The target was DNA polymerase III subunit gamma/tau from Actinomycetes, possibly a single domain of it.

Target sequence: MDNLEAPTPQTSGSDLTLDAIKAEWNQLLDQLESRSRTLWLIFFDARLASFDGEVLKLDFRDADKFSTSHDFAFVRDQSKLAILEEIALSIYKVPIKIEVLEFNK

Starting nanobody, numbered sequentially along the chain: QVQLQESGGGLVQPGGSLRLSCAASGSISDLQYMGWYRQPPGKQREWVATIYRKGFIIYADSVKGRFAISRDNAKNTVYLQMNDLKPEDTAVYYCNAADLWGDSWGQGTQVTVSS

Predicted structure:
């Protein structure tokens, strides 16, 4: 029974920190923009709320208060998050999962 | 955290113009955004304009077409050009900057539009 590999072997996340992720996040956003300005618009104003060694959580509450009438939450689906994860792998050299914080309002 | 200092406020007649400046204590080129808020007398602080790191700009509806935000990375300064000023633009104007670690705010500069 080895479906619970804790910590994750290659990327257990023990060395990667939220501060390290933040330090290179602008490079991630630049690569996202180079693929698609539309993808960049969906994600560029995220706050990086937390990282537990495996999952990076994004927070869009500050960004949403600048929007006039848009709610981008429905367009931040799993296929677009997978693109962020792919770019993150290329920059940080370890796999990370990216999720958006959900709020009940 | 970058320190911010606004300047350029003052008394101006309706229809006039002012340019606000916000000087940062360090590099602004990698900040996520900088922007302007204002607090009218007796009212809550309200958002005015934001410029993002890659140059994307957004404005509050009440100032579109009259105000222009701009940035000079070499001088670590953000500007708010305010044209066609109206009495309702009277407020303390605050500069704001954000990076991935948090927000910084200036002390504010008074703009008064009165005949």
């Amino acid at each position: 029974m080895d479906n619970l590999e804790a910590p994750t072997p290659q990327t257990s996340g023990s060395d990667l920190t939220l501060d390290a992720i933040k330090a290179e996040w602008n490079q991630l956003l630049d690569q996202l923009e180079s693929r698609s300005r539309t993808l960049w618009l969906i994600f560029f104003d995220a706050r990086l709320a937390s990282f537990d060694g495996e999952v990076l959580k994004l927070d869009f509450r500050d960004a949403d208060k600048f929007s006039t009438s848009h709610d981008f939450a429905f367009v931040r689906d799993q296929s677009k998050l997978a693109i962020l994860e792919e770019i993150a792998l290329s920059i940080y050299k370890v796999p990370i999962k990216i999720e958006v914080l959900e709020f009940n309002k | 955290q970058v320190q911010l200092q606004e300047s350029g406020g003052g008394l101006v007649q309706p229809g006039g113009s002012l340019r606000l400046s916000c000087a940062a204590s360090g590099s602004i080129s990698d900040l996520q955004y900088m922007g302007w808020y204002r607090q009218p007398p007796g009212k809550q602080r309200e958002w005015v304009a934001t410029i993002y790191r890659k140059g994307f700009i957004i404005y509050a509806d009440s100032v579109k077409g009259r105000f222009a935000i701009s940035r000079d990375n070499a001088k670590n300064t953000v500007y708010l050009q305010m044209n066609d000023l109206k009495p309702e633009d009277t407020a303390v104007y605050y500069c704001n900057a954000a990076d991935l670690w948090g927000d910084s705010w200036g002390q504010g500069t008074q703009v008064t539009v009165s005949s």

All structures and binding effects here were computed rather than measured, and may be mistaken.

The first variant combined Y33F, Y52H and A98R and was predicted to improve binding. In CDR1, F33 gave up the tyrosine's hydrogen bond to target R47 and packed against target F44 and D45 as well as F66. In CDR2, H52 kept target F44 and added W40. In CDR3, where alanine had only grazed target R47, R98 lay against it despite their like charges, hydrogen-bonded to the backbone of target D45 and A46, and formed a salt bridge with target D62. The pose shifted, and binder D99 lost its backbone hydrogen bond to R47. No single mutation could be credited, and all three entered the running best.

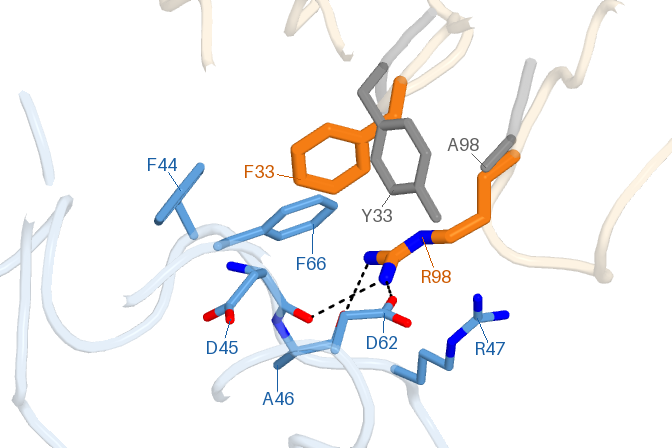
Y33F and A98R beside target F44, D45, A46, R47, D62 and F66, with old side chains gray, new ones orange and target residues blue. The close-ups each come from a single predicted structure, whose polar contacts are dashed; some don't hold up in repeat predictions, and the text doesn't count them.

L100F, in CDR3, left predicted binding about the same. The ring retained the leucine's packing on target K22, W25 and L48, added N26, and exchanged a backbone hydrogen bond to K22 for one to L48. Meanwhile, binder W101 left target D19, K22 and A23 for R47 and A49. Gains and losses may have cancelled, and leucine stayed.

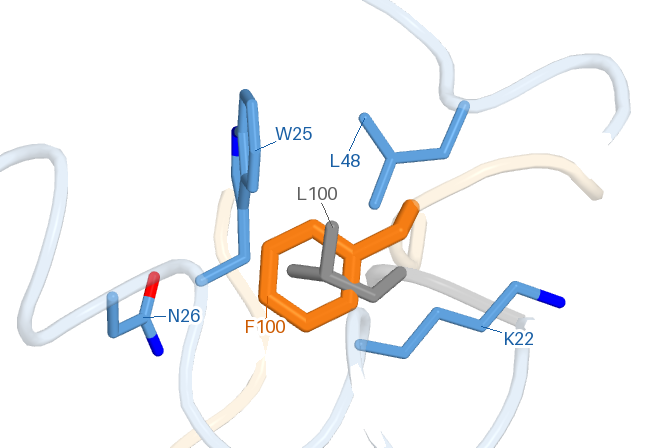
L100F with target K22, W25, N26 and L48.

F56L, in CDR2, outperformed the running best in silico and was carried forward. Leucine packed on target W40 and F44 just as phenylalanine had, while binder R53 lost a hydrogen bond to the backbone of target N26. These contacts did not explain the gain, although they suggested that an aromatic ring was unnecessary here.

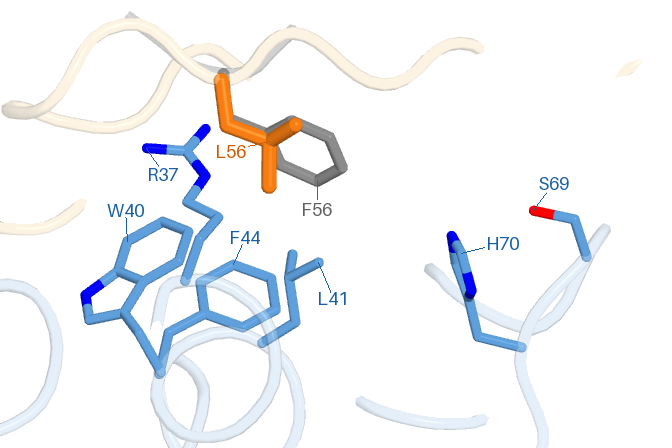
F56L with target R37, W40, L41 and F44.

R53L was expected to reduce affinity and was dropped. This CDR2 arginine had rested against target N26 and formed a salt bridge with target D30, whereas leucine made no lasting contact. The binder's own D30 also lost its backbone hydrogen bond to N26. A shorter, uncharged side chain apparently could not serve this polar patch.

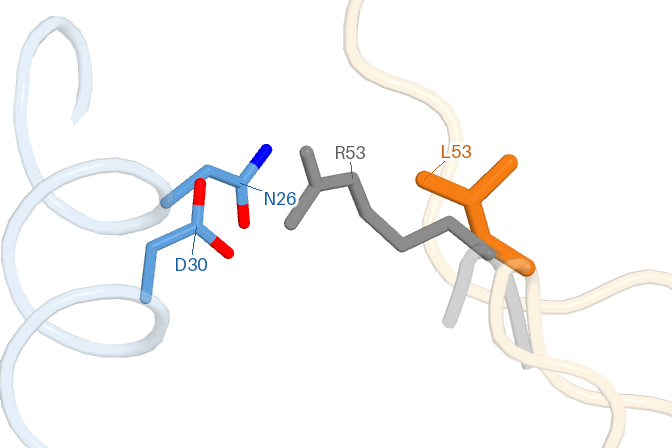
R53L with target N26 and D30.

For D30G, in the binder's CDR1, the predicted effect was neutral. Both aspartate and glycine hydrogen-bonded to target N26 through their backbone, which probably made the side chain dispensable. The running best kept aspartate.

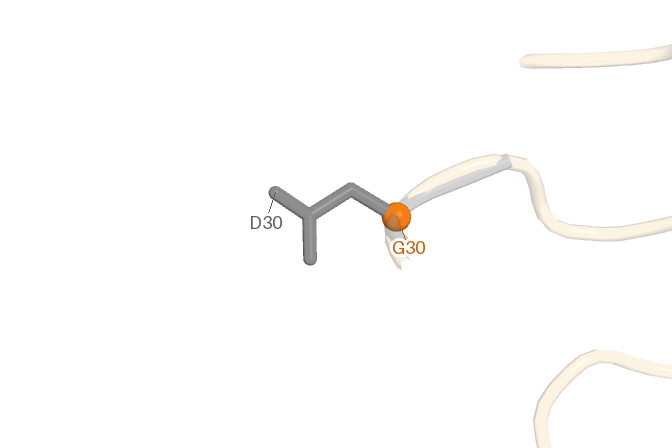
The binder's D30G, with no target residue close enough to be drawn.

Together, Y59W, R98K and D103G were predicted to impair binding severely, and none was kept. Position 59, in CDR2, had no steady target contact with either ring. K98 paired with target D64, abandoning the arginine's contacts with D45, A46, R47 and D62; lysine retains the charge but lacks arginine's broad, flat hydrogen-bonding group. G103, in CDR3, lost the salt bridge to target R47. The two CDR3 mutations were the likelier causes, though their shares could not be separated.

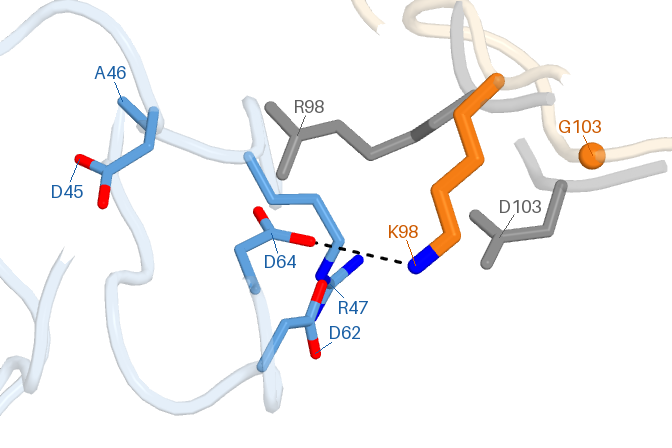
R98K and D103G with target D45, A46, R47, D62 and D64.

R53S underperformed in silico, so arginine remained. Like leucine, serine lost the contacts with target N26 and D30, and the backbone hydrogen bond from binder D30 disappeared again. Polarity alone seemed insufficient, pointing to a need for reach, positive charge or both.

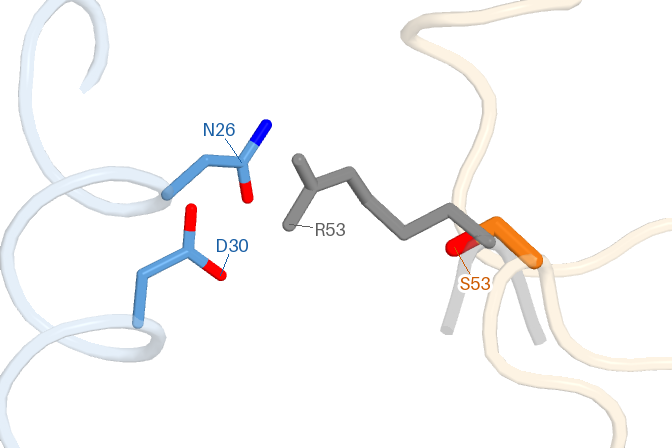
R53S with target N26 and D30.

The predicted effect of F33N was negative, and it was set aside. Phenylalanine had packed against target F44, D45 and F66, but the small, polar asparagine only brushed D45. Binder W47 and T50 also lost their packing on target K65 and F66, respectively. New polar contacts from binder R53 and R98 apparently could not compensate for the missing hydrophobic surface.

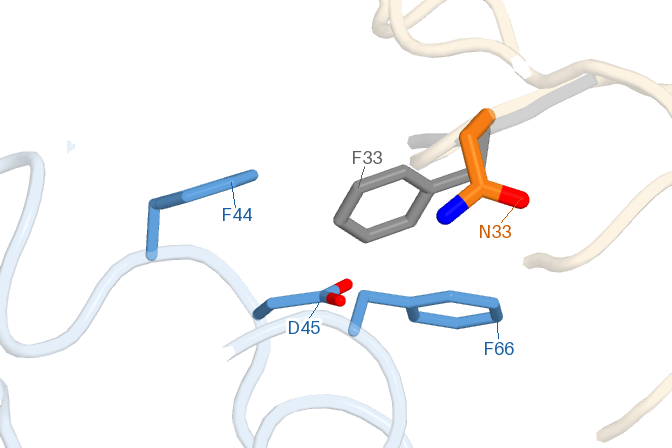
F33N with target F44, D45 and F66.

D103Y was expected to reduce affinity sharply and was discarded. Tyrosine gave up the salt bridge to target R47 and scarcely reached target D62. Binder R98 stopped packing on R47, and binder L100 on target L48. The aspartate may have supported this whole stretch of CDR3, perhaps by offsetting the neighboring positive charges of binder R98 and target R47.

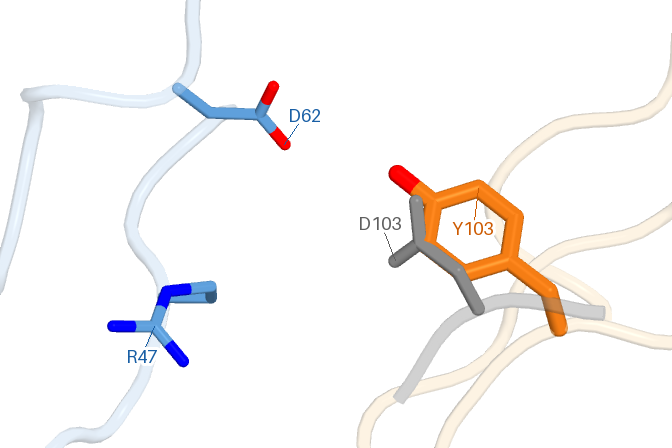
D103Y with target R47 and D62.

With D30K in the binder, predicted binding was essentially unchanged, as was the running best. The backbone hydrogen bond to target N26 survived the charge reversal. Together with the glycine result, this suggested that the side chain mattered little.

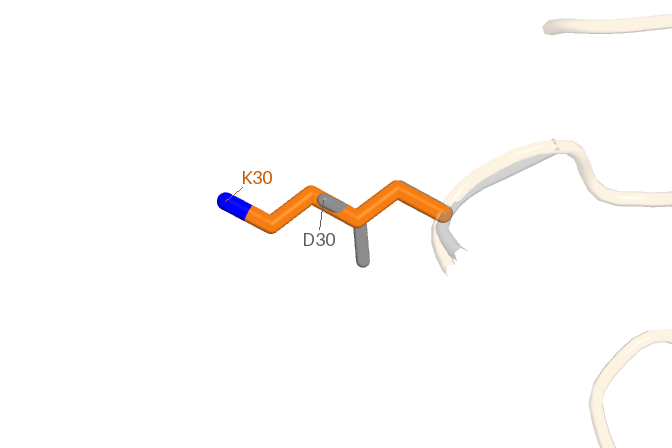
The binder's D30K, with no target residue near enough to be shown.

I58F, in CDR2, was expected to enhance affinity and joined the running best. Isoleucine had packed only on target F66, whereas phenylalanine also reached F44. The larger, flat side chain probably covered this aromatic patch more fully.

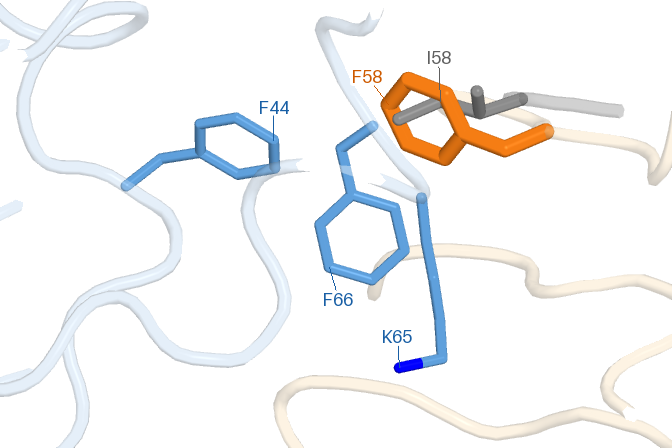
I58F with target F44, K65 and F66.

L56V was predicted to impair binding, and leucine was retained. In this background both residues packed on target W40, so the contacts offered no clear explanation. Since leucine had also outperformed phenylalanine, it may have offered the best fit, with valine too short and the ring too bulky.

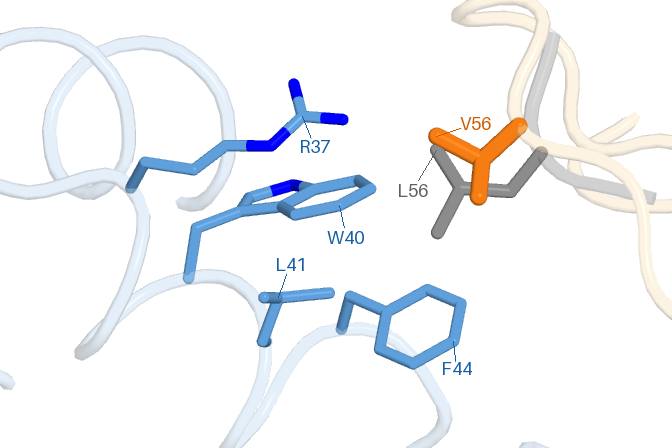
L56V with target R37, W40, L41 and F44.

R98D had a strongly negative predicted effect and was rejected. Aspartate formed a salt bridge with target R47 but lost the arginine's bonds to target D45, A46 and D62. Binder D103 lost its own bridge to R47, and binder W101 its hydrogen bond to target D19. Removing a like-charge pair can look attractive, but the acidic and backbone groups around R47 apparently mattered more.

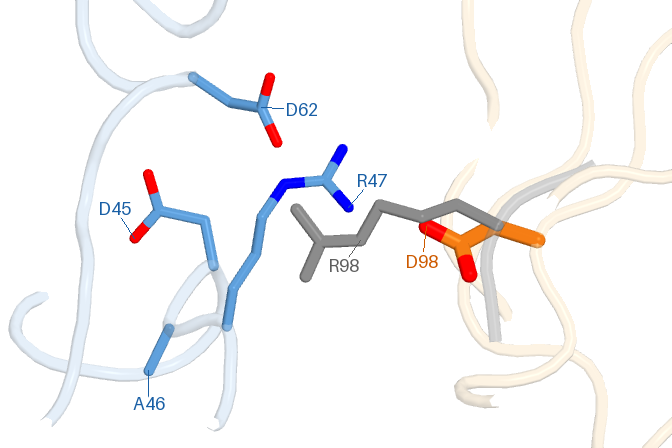
R98D with target D45, A46, R47 and D62.

The combination of F33Y, K54R and F58D underperformed by a wide margin in silico and was not adopted. In CDR2, R54 preserved the lysine's salt bridges to target D30 and E33 and its packing on W40. However, Y33 and D58 both lost target F44 and barely met F66, and binder R98 lost its hydrogen bond to the backbone of target D45. Uncovering the aromatic patch was a plausible cause, though no mutation was isolated.

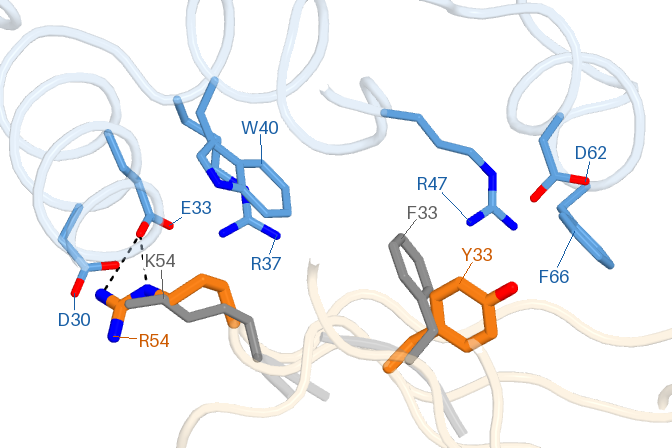
K54R and F33Y with target D30, E33, R37, W40, R47, D62 and F66.

F33Y, F58Y and D103E together were predicted to impair binding greatly, leaving the running best in place. Both tyrosines held target F66 but lost F44, and the longer E103 paired with target K65 instead of R47. Binder framework residues Y37 and W47 stopped packing on K65, and binder R98 again lost its bond to target D45. Each mutation was chemically conservative, yet as a group they seemed to disturb a close fit.

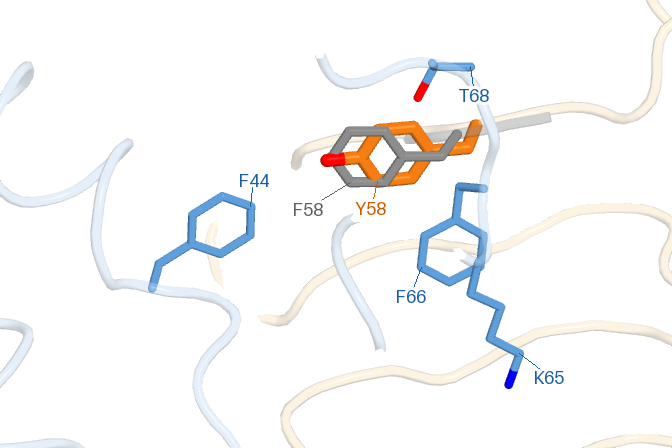
F58Y with target F44, K65, F66 and T68.

A large drop in affinity was expected for the variant carrying F33A, T50Y and R53Y, which was also dropped. A33 lost the phenylalanine's packing on target F44, D45 and F66. Y50, in CDR2, touched target F66 as threonine had, while Y53 lost target N26 and only skimmed target D30. The losses at 33 and 53 echoed the earlier single mutations, but the effect of T50Y remained unknown.

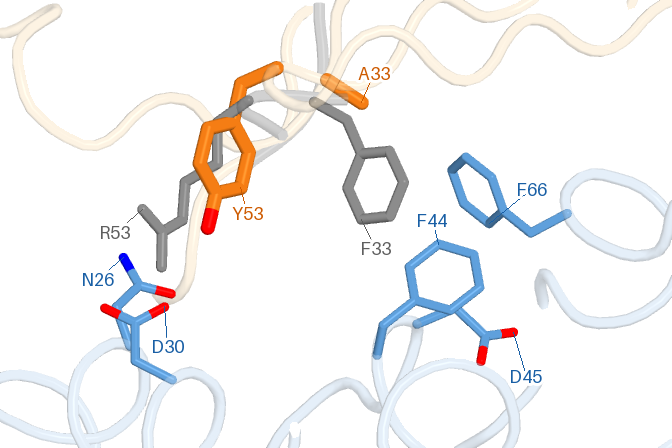
F33A and R53Y with target N26, D30, F44, D45 and F66.

The best design overall carried Y33F, Y52H, F56L, I58F and A98R. It far outperformed the starting nanobody in silico, and its interface was predicted with confidence.

Final sequence: QVQLQESGGGLVQPGGSLRLSCAASGSISDLQFMGWYRQPPGKQREWVATIHRKGLIFYADSVKGRFAISRDNAKNTVYLQMNDLKPEDTAVYYCNARDLWGDSWGQGTQVTVSS

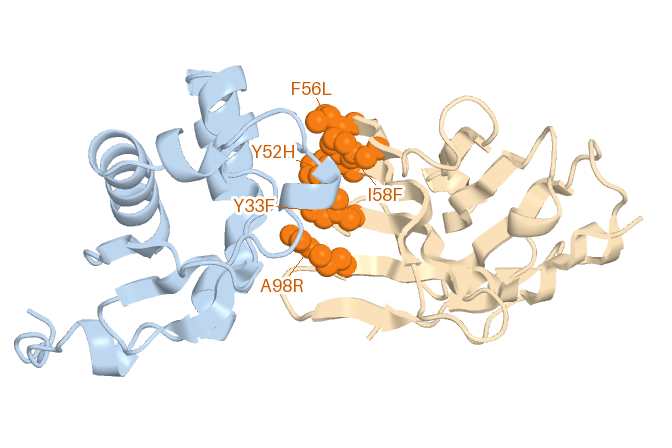
The whole final complex, with the target pale blue, the binder pale orange and the side chains that differ from the start as orange spheres.

The predictions favored a binder that covered the target's aromatic W40, F44 and F66, using phenylalanine at 33 and 58 and a medium-sized leucine at 56. H52 also sat on this patch, though it was never tested alone. Around it, the favored design matched charges: binder R53 and K54 faced the acidic target D30 and E33, R98 engaged target D62 and the backbone of D45 and A46, and D103 paired with target R47. Binder L100 and W101 covered the target surface around K22, with phenylalanine tolerated at 100, while binder position 30 accepted very different side chains.

The predictions argued against a small polar residue at 33, shorter uncharged residues at 53, valine at 56, an acid at 98 and tyrosine at 103. Even mild substitutions, such as tyrosine at 33 or 58, lysine at 98 and glutamate at 103, deserved caution, although their apparent costs came only from combined variants.